# Changing a minibinder against an ArsR/SmtB transcription factor

The target is an ArsR/SmtB family transcription factor from Clostridium algidicarnis.

Target sequence: MNFIDKLINYFKLLSDETRLRIMVLLFHNEFCVCQICGITGISQPNVSKHLARLRDMGLVKDERKEQYTFYSLNIKDKLFENILEDIVTSVNDYPTLKSDKEKSKAAAKYIELTSMH

Starting binder sequence: GYDDAAFRRLVAWSGGDVLAELVAAEGLSYEEAARQVAREIRSPALAERFLEDVRRLARRGRRPLPPDEPVTPEQARARSRRFLRQVRELERQ

In silico complex, binder last:
Amino acid sequence: MNFIDKLINYFKLLSDETRLRIMVLLFHNEFCVCQICGITGISQPNVSKHLARLRDMGLVKDERKEQYTFYSLNIKDKLFENILEDIVTSVNDYPTLKSDKEKSKAAAKYIELTSMH
Amino acid sequence: GYDDAAFRRLVAWSGGDVLAELVAAEGLSYEEAARQVAREIRSPALAERFLEDVRRLARRGRRPLPPDEPVTPEQARARSRRFLRQVRELERQ
Repeated sequence: MNFIDKLINYFKLLSDETRLRIMVLLFHNEFCVCQICGITGISQPNVSKHLARLRDMGLVKDERKEQYTFYSLNIKDKLFENILEDIVTSVNDYPTLKSDKEKSKAAAKYIELTSMH
Repeated sequence: GYDDAAFRRLVAWSGGDVLAELVAAEGLSYEEAARQVAREIRSPALAERFLEDVRRLARRGRRPLPPDEPVTPEQARARSRRFLRQVRELERQ
């Protein structure tokens, strides 16, 4: 992949609402699929699909902790990290992102609600 | 870890909210609020890095938005203390 294609792919990743919300949530914290679903209200198949794509591109990493797999950002490109930082510091301007951030403060409850599946 | 990236991400995630509450509750300027928080950071190097990071974010056109609900000075300072605990956790790692 040449250097311009890499940059284009970053913007393509950010152009999807579900992926954007997932990446913003993972910017500072790690979450499992059920927590992301509980915070965003997005279906588990949809969240899992986007996490798999991000993992395949090397942009998230996963770690098994007890019975859950937790995801965190694995961003090594400085320009991409700067772009995400700008979005993260702007979340209060966008009601959807603001709501996700507020709900993330109580993420533990979403494990309890969905862990039976 | 407590590497530079982890601290930068913590400041970007939480720092604006902390400063916005202090500005709103105590009538401080953005710079006064930033200096108030920085004085409570134990490591002088991290205190200076905190100030550099919030100034960098401000230069990129970021301004703290006021809180949705009124906040007392005591509540704003409690939020600041929670942020400072997270900074200390990063220092210990």

Every structure here, and every gain, loss or tie in binding, is computed rather than measured.

## Ala12Leu, Asp17Asn and Leu57Lys

Q: The starting binder is the first baseline. Its helix 1 residue Ala12 touches target Phe27 and Glu85, while Asp17 bonds to target Asn92 and Lys101. Leu57, in helix 3, contacts target Glu85 and Thr89. What happens to predicted binding with Ala12Leu, Asp17Asn and Leu57Lys?

A: It probably deteriorates sharply, and the baseline stays. No reliable complex emerges. Crowding at position 12 or losing Asp17's charge could be responsible, but neither is tested alone.

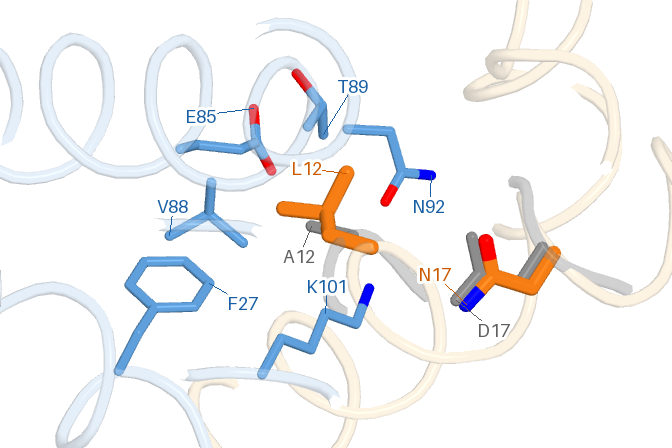
Ala12Leu and Asp17Asn overlaid on the baseline pose, with old side chains gray, new ones orange, and target residues including Phe27, Glu85, Asn92 and Lys101 blue. Here and below, any dashes link polar atoms that lie close in one sampled model; the text follows the consensus of the predictions, so the two can differ.

## Leu65Gln

Q: Binder loop residue Leu65 rests against target Asn92 and Asp93. Does Leu65Gln belong under stronger binder, weaker binder or no change?

A: Stronger binder, as predicted, and it becomes the baseline. Gln65 only grazes Asp93, so added contacts do not explain the gain. A polar side chain may suit these polar neighbours better.

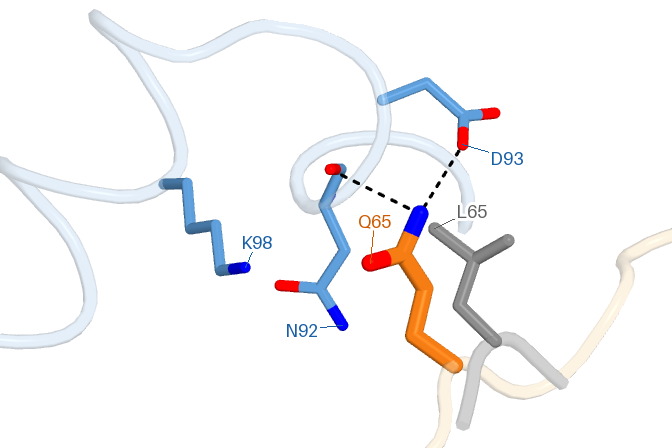
Leu65Gln with target Asn92, Asp93 and Lys98.

## Arg9Gln and Ala12His

Q: In binder helix 1, Arg9 lies against target Phe27 and forms a salt bridge with Glu81, while Ala12 touches target Glu85. Evaluate Arg9Gln with Ala12His: better, worse or equivalent?

A: A much worse predicted binder, with no dependable pose, so the baseline holds. Glutamine cannot form the salt bridge, and histidine may be too bulky.

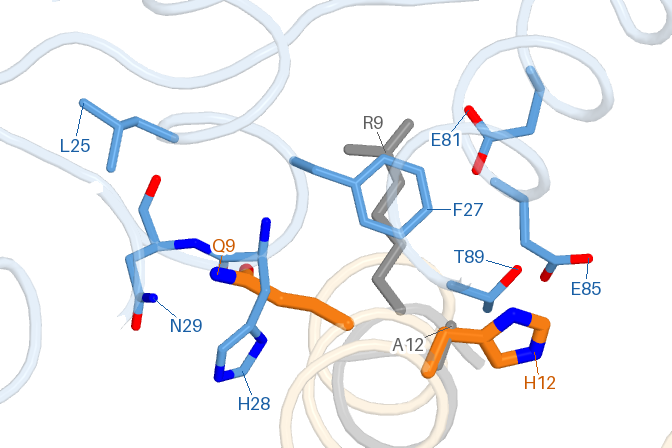
Arg9Gln and Ala12His overlaid on the baseline pose, near target Phe27, Glu81 and Glu85.

## Trp13Phe

Q: Trp13, in binder helix 1, nestles among target Val24, His28, Val88 and Lys101, and hydrogen-bonds to the Lys101 backbone. Is predicted binding increased, decreased or unchanged by Trp13Phe?

A: Greatly decreased, and the change is dropped. The variant has no convincing placement on the target. Phenylalanine is smaller and lacks the indole NH, so it probably sacrifices both fit and hydrogen bonding.

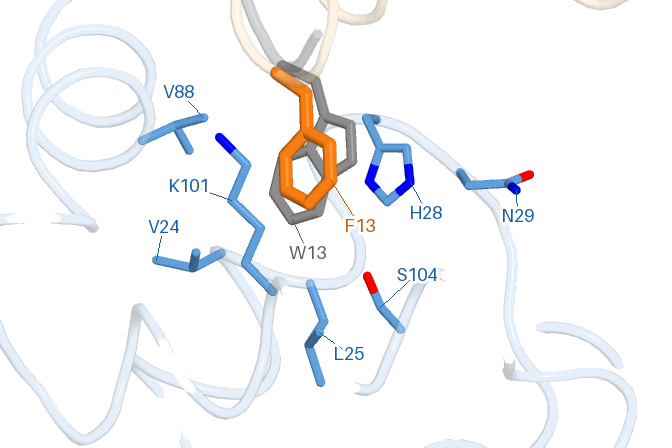
Trp13Phe among target Val24, His28, Val88 and Lys101.

## Gln65Asp

Q: The binder's Gln65 just brushes target Asp93. Categorise Gln65Asp: affinity-enhancing, affinity-reducing or affinity-neutral?

A: Roughly affinity-neutral in the prediction, so Gln65 stays. Asp65 brings a like charge near Asp93 without evident cost, suggesting that this loop position tolerates different polar residues.

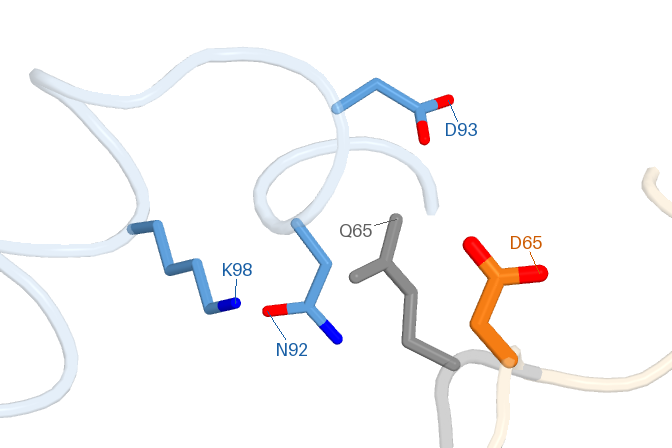
Gln65Asp with target Asn92, Asp93 and Lys98.

## Asp68Tyr

Q: Binder loop residue Asp68 forms a salt bridge with target Lys98. What happens to predicted binding with Asp68Tyr?

A: It probably deteriorates, and Asp68 is retained. Tyr68 makes only glancing contact with Lys98, apparently a poor substitute for opposite charges.

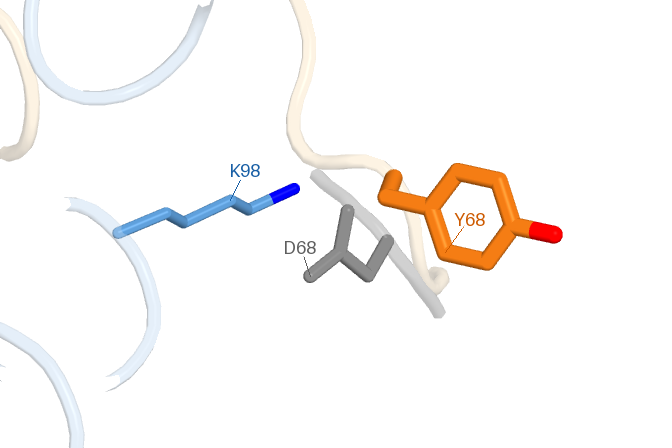
Asp68Tyr beside target Lys98.

## Ala12Glu, Arg60Thr and Arg62Gln

Q: The binder's Ala12 touches target Glu85, its helix 3 Arg60 pairs with target Asp86, and its loop Arg62 leans on target Thr89. Sort Ala12Glu, Arg60Thr and Arg62Gln together: stronger, weaker or no change?

A: A far weaker predicted binder, and none is kept. No credible complex forms. Adding an acid and removing two positive charges plausibly clashes with this acidic surface.

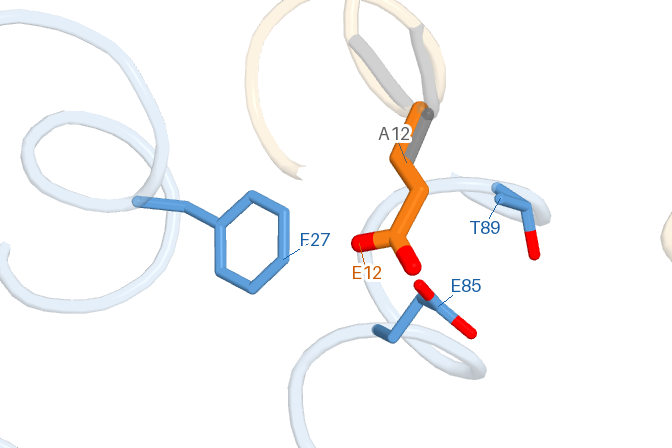
Ala12Glu overlaid on the baseline pose, near target Phe27, Glu85 and Thr89.

## Ala5Arg and Asp53Phe

Q: Neither Ala5 in binder helix 1 nor Asp53 in helix 3 touches the target consistently. Evaluate Ala5Arg with Asp53Phe: better, worse or equivalent?

A: A better predicted binder, and the new baseline. Arg5 hydrogen-bonds to the target's Ile75 backbone and lies along Glu81, while Phe53 covers target Thr89. Binder Arg62 and Gln65 gain bonds to target Asp93 and Lys98 respectively, though binder Ala12 and Leu57 lose contacts. Both larger side chains extend the interface, so either may contribute.

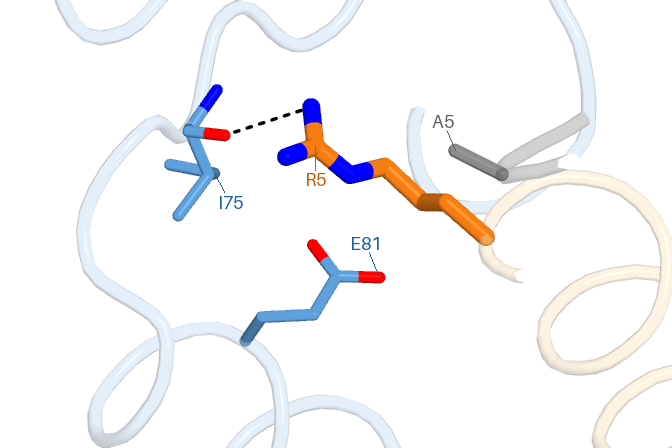
Ala5Arg with target Ile75 and Glu81.

## Arg5Leu, Arg9Glu and Arg60Tyr

Q: Binder Arg5 contacts target Ile75 and Glu81, Arg9 contacts target Phe27, Leu73 and Glu81, and Arg60 pairs with target Asp86. Is predicted binding increased, decreased or unchanged by Arg5Leu, Arg9Glu and Arg60Tyr?

A: Greatly decreased, leaving the baseline in place. The pose becomes unreliable. Three arginines disappear from beside target acids, and Glu9 would probably repel Glu81.

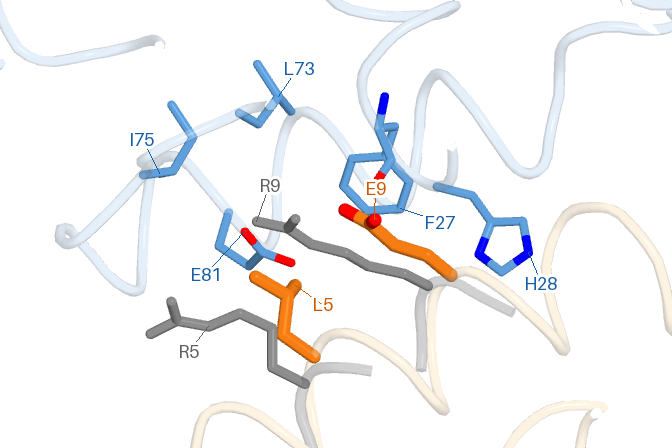
Arg9Glu and Arg5Leu overlaid on the baseline pose, near target Phe27, Ile75 and Glu81.

## Ala6Arg and Arg79Ser

Q: The binder's Ala6, in helix 1, and Arg79, in helix 4, make no lasting target contact. Is Ala6Arg with Arg79Ser affinity-enhancing, affinity-reducing or affinity-neutral?

A: About neutral by prediction, and neither is adopted. The new residues also fail to engage the target, which likely explains the tie.

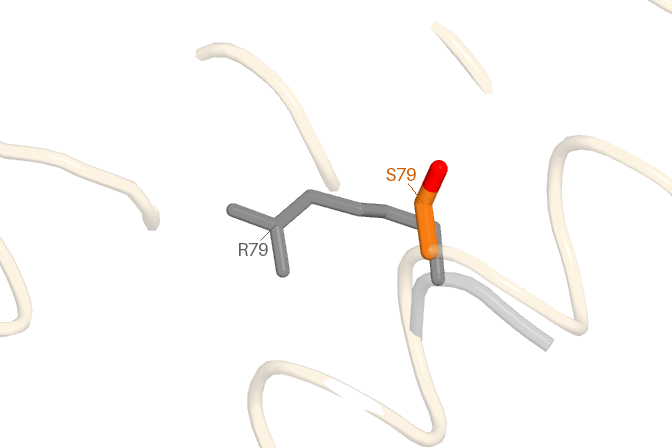
Arg79Ser, with no target residue close enough to draw.

## Arg5Lys, Arg9Tyr and Arg60His

Q: Binder Arg5 bonds to the target's Ile75 backbone, while Arg9 and Arg60 form salt bridges with target Glu81 and Asp86 respectively. What happens to predicted binding with Arg5Lys, Arg9Tyr and Arg60His?

A: It probably deteriorates, and the baseline stands. Lys5 keeps the backbone bond and pairs with Glu81, Tyr9 touches target Phe27 and hydrogen-bonds to Glu81, and His60 disengages. Binder Arg8 gains target Glu81, Arg62 switches from target Asp93 to Asp86, and Gln65 leaves target Asn92. Losing Arg9's charge may matter, but the rearrangement obscures the cause.

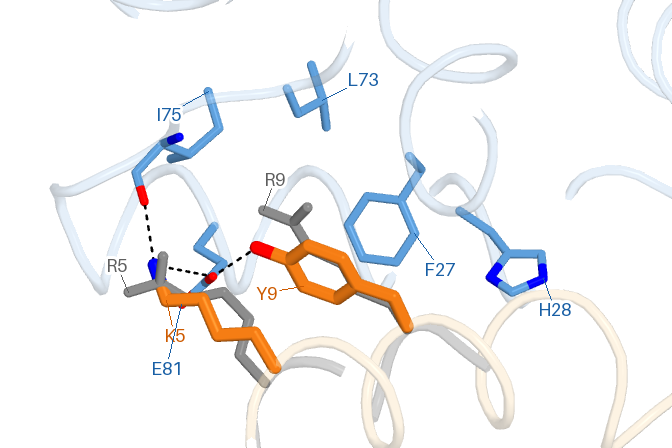
Arg9Tyr and Arg5Lys with target Phe27, Ile75 and Glu81.

## Ala6Arg and Arg85Ala

Q: The binder's Ala6 and its helix 4 Arg85 have no steady target partners. Sort Ala6Arg with Arg85Ala: stronger, weaker or no change?

A: Essentially no predicted change, so the baseline remains. Neither replacement engages the target. Binder Arg62 loses its salt bridge to target Asp93, which therefore seems dispensable.

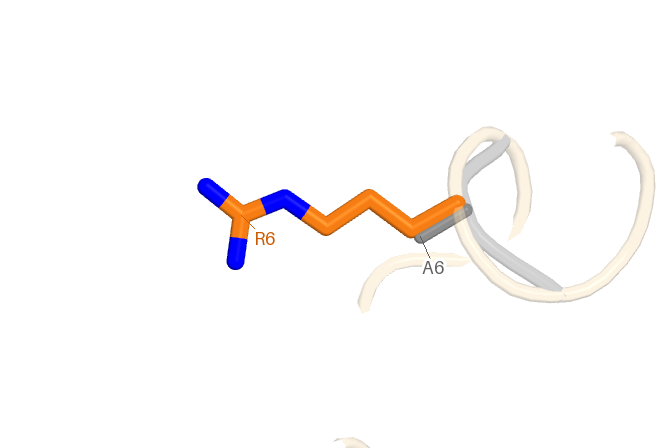
Ala6Arg, with no target residue within drawing range.

## Leu46Met

Q: Leu46, in binder helix 3, has no regular contact with the target. Evaluate Leu46Met: better, worse or equivalent?

A: A better predicted binder, which becomes the baseline. Met46 makes no steady target contact either, so the interface offers no explanation.

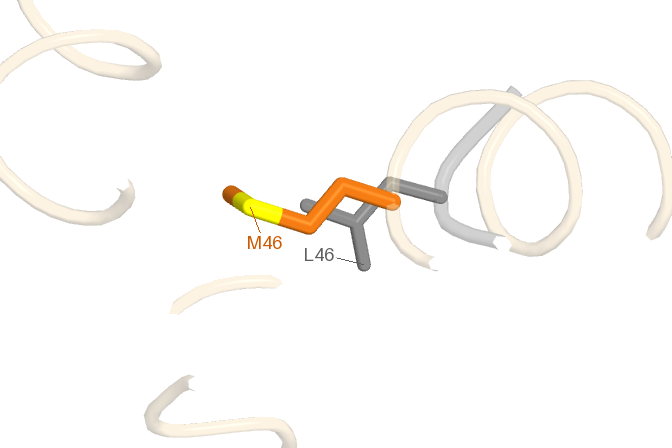
Leu46Met, with no target residue near enough to show.

## Arg9Phe and Leu10Phe

Q: Binder Arg9 now touches target Phe27 and His28 and pairs with Glu81. Its neighbour Leu10 also touches His28. Is predicted binding increased, decreased or unchanged by Arg9Phe with Leu10Phe?

A: Greatly decreased, and both are discarded. Phe9 meets Phe27 and Glu81, and Phe10 meets His28. Binder Arg8 picks up Glu81, but binder Gln65 and Gln86 lose hydrogen bonds to target Asn92 and His28. Aromatic contact seemingly cannot replace Arg9's salt bridge, though Phe10 may share the blame.

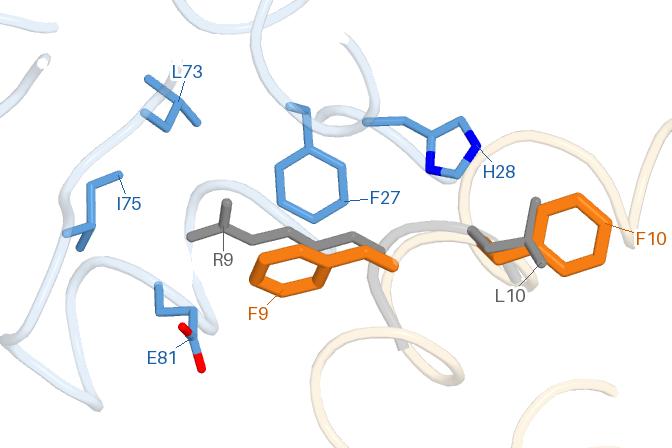
Arg9Phe and Leu10Phe with target Phe27, His28 and Glu81.

## Arg9Val

Q: Binder Arg9 spans target Phe27, His28 and Glu81. Is Arg9Val alone affinity-enhancing, affinity-reducing or affinity-neutral?

A: Strongly affinity-reducing in the prediction, so Arg9 stays. Val9 keeps only Phe27, and binder Arg5, Leu10 and Trp13 each lose a contact. Arginine's reach and charge appear to steady helix 1 on the target, consistent with the other replacements here.

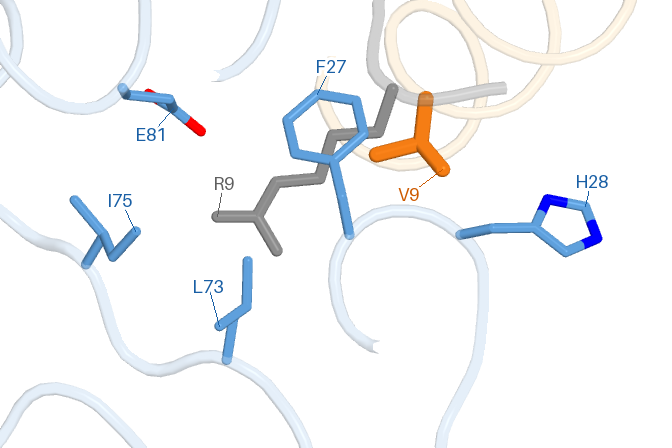
Arg9Val with target Phe27, His28 and Glu81.

## Arg5Ala and Gln65Leu

Q: Binder Arg5 contacts target Ile75 and Glu81, and Gln65 now hydrogen-bonds to target Lys98 and the Asn92 backbone. What happens to predicted binding when Arg5Ala and Gln65Leu restore the starting residues?

A: It probably deteriorates, and the baseline is kept. Ala5 scarcely reaches Glu81, and Leu65 rests on target Asn92 and Asp93. Lost hydrogen bonds at both positions are a likely cause.

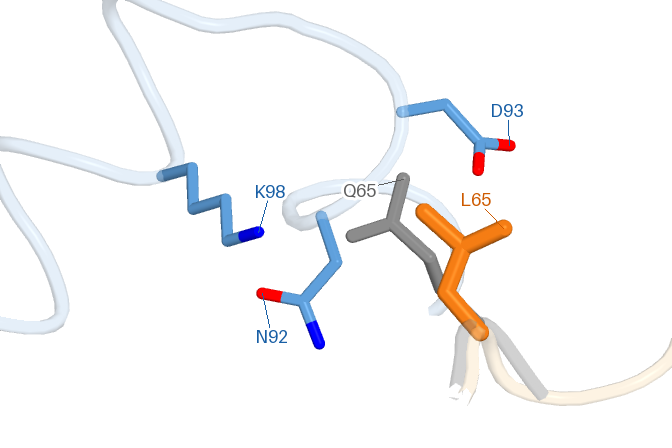
Gln65Leu with target Asn92, Asp93 and Lys98.

## Leu57Met, Arg60Glu and Arg79Glu

Q: Binder Leu57 grazes target Thr89, Arg60 pairs with target Asp86, and Arg79 now sits near the like-charged target Lys105. Sort Leu57Met, Arg60Glu and Arg79Glu together: stronger, weaker or no change?

A: A stronger predicted binder, and all three enter the baseline. Met57 settles against Thr89, Glu60 has no steady partner, and Glu79 brushes Lys105. Binder Arg56 and Arg62 take over Asp86, so Arg60 seems replaceable. Closer packing and relieved repulsion may both help, though no change is isolated.

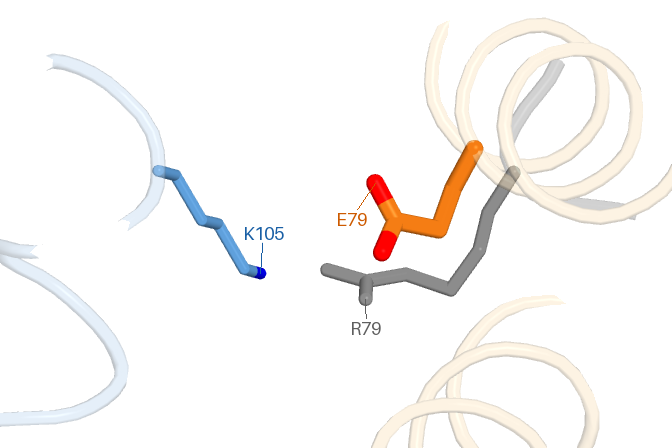
Arg79Glu beside target Lys105.

## Arg8Glu and Phe53Trp

Q: Arg8, in binder helix 1, hydrogen-bonds to target Asn82 and pairs with Glu85, while binder Phe53 covers target Thr89. Evaluate Arg8Glu with Phe53Trp: better, worse or equivalent?

A: A much worse predicted binder, so neither is carried forward. Both new residues disengage. Binder Arg5 trades target Ile75 for Glu85, and Arg9 loses target His28 and Glu81. Charge reversal beside Glu85 is a plausible cause, and tryptophan may also fit poorly.

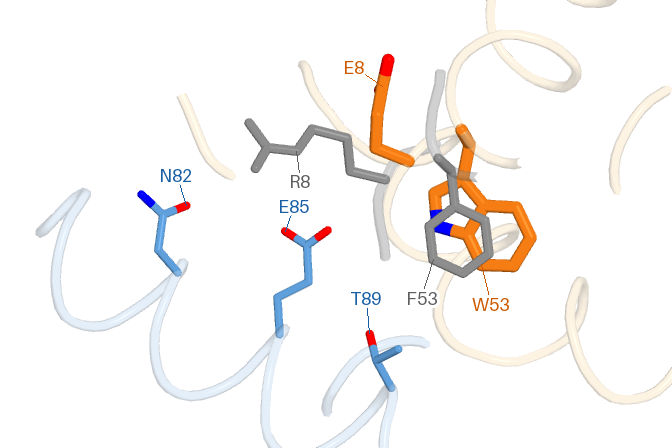
Arg8Glu and Phe53Trp with target Asn82, Glu85 and Thr89.

## Arg56Met and Met57Arg

Q: In binder helix 3, Arg56 forms salt bridges with target Glu85 and Asp86, and Met57 touches target Thr89. Is predicted binding increased, decreased or unchanged by Arg56Met with Met57Arg?

A: Greatly decreased, and the baseline holds. Met56 disengages. Arg57 reaches Glu85 and Thr89, but binder Phe53 loses Thr89 and Arg5 loses target Glu81. With the same overall charge, placement appears to be what matters.

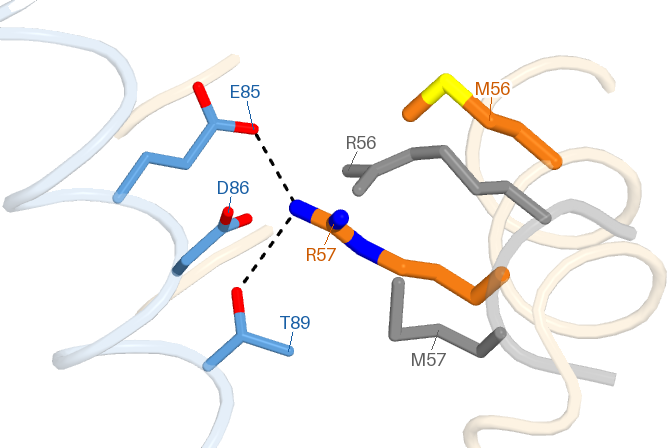
Arg56Met and Met57Arg with target Glu85, Asp86 and Thr89.

## What the predictions favor

The best design carries Ala5Arg, Leu46Met, Asp53Phe, Leu57Met, Arg60Glu, Leu65Gln and Arg79Glu. It is predicted to bind far better than the start, with a confidently modelled interface.

Final binder sequence: GYDDRAFRRLVAWSGGDVLAELVAAEGLSYEEAARQVAREIRSPAMAERFLEFVRRMAREGRRPQPPDEPVTPEQARAESRRFLRQVRELERQ

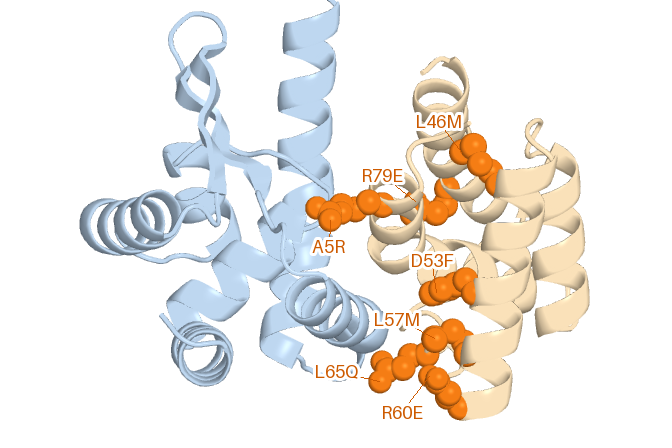
The final complex, with the target pale blue, the binder pale orange, and side chains that differ from the start as orange spheres.

The predictions favor binder arginines at positions 5, 8, 9, 56 and 62, facing the target's acidic Glu81, Glu85 and Asp86. Binder Trp13 supplies a large ring and a hydrogen bond among target Val24, Leu25, His28, Val88 and Lys101, with binder Leu10 alongside. Single changes support Arg9 and Trp13 most clearly.

Elsewhere, the favored binder has nonpolar Phe53 and Met57 over target Thr89, a polar residue at 65 near target Asn92 and Asp93, and aspartates at 17 and 68 facing target Lys101 and Lys98. Met46 helps for reasons the contacts leave open.

The predictions argue against replacing Arg9, shrinking Trp13 or removing Asp68's charge. On evidence from combined changes only, they also discourage enlarging Ala12, placing an acid at binder position 8 or 9, and putting a positive charge at 57.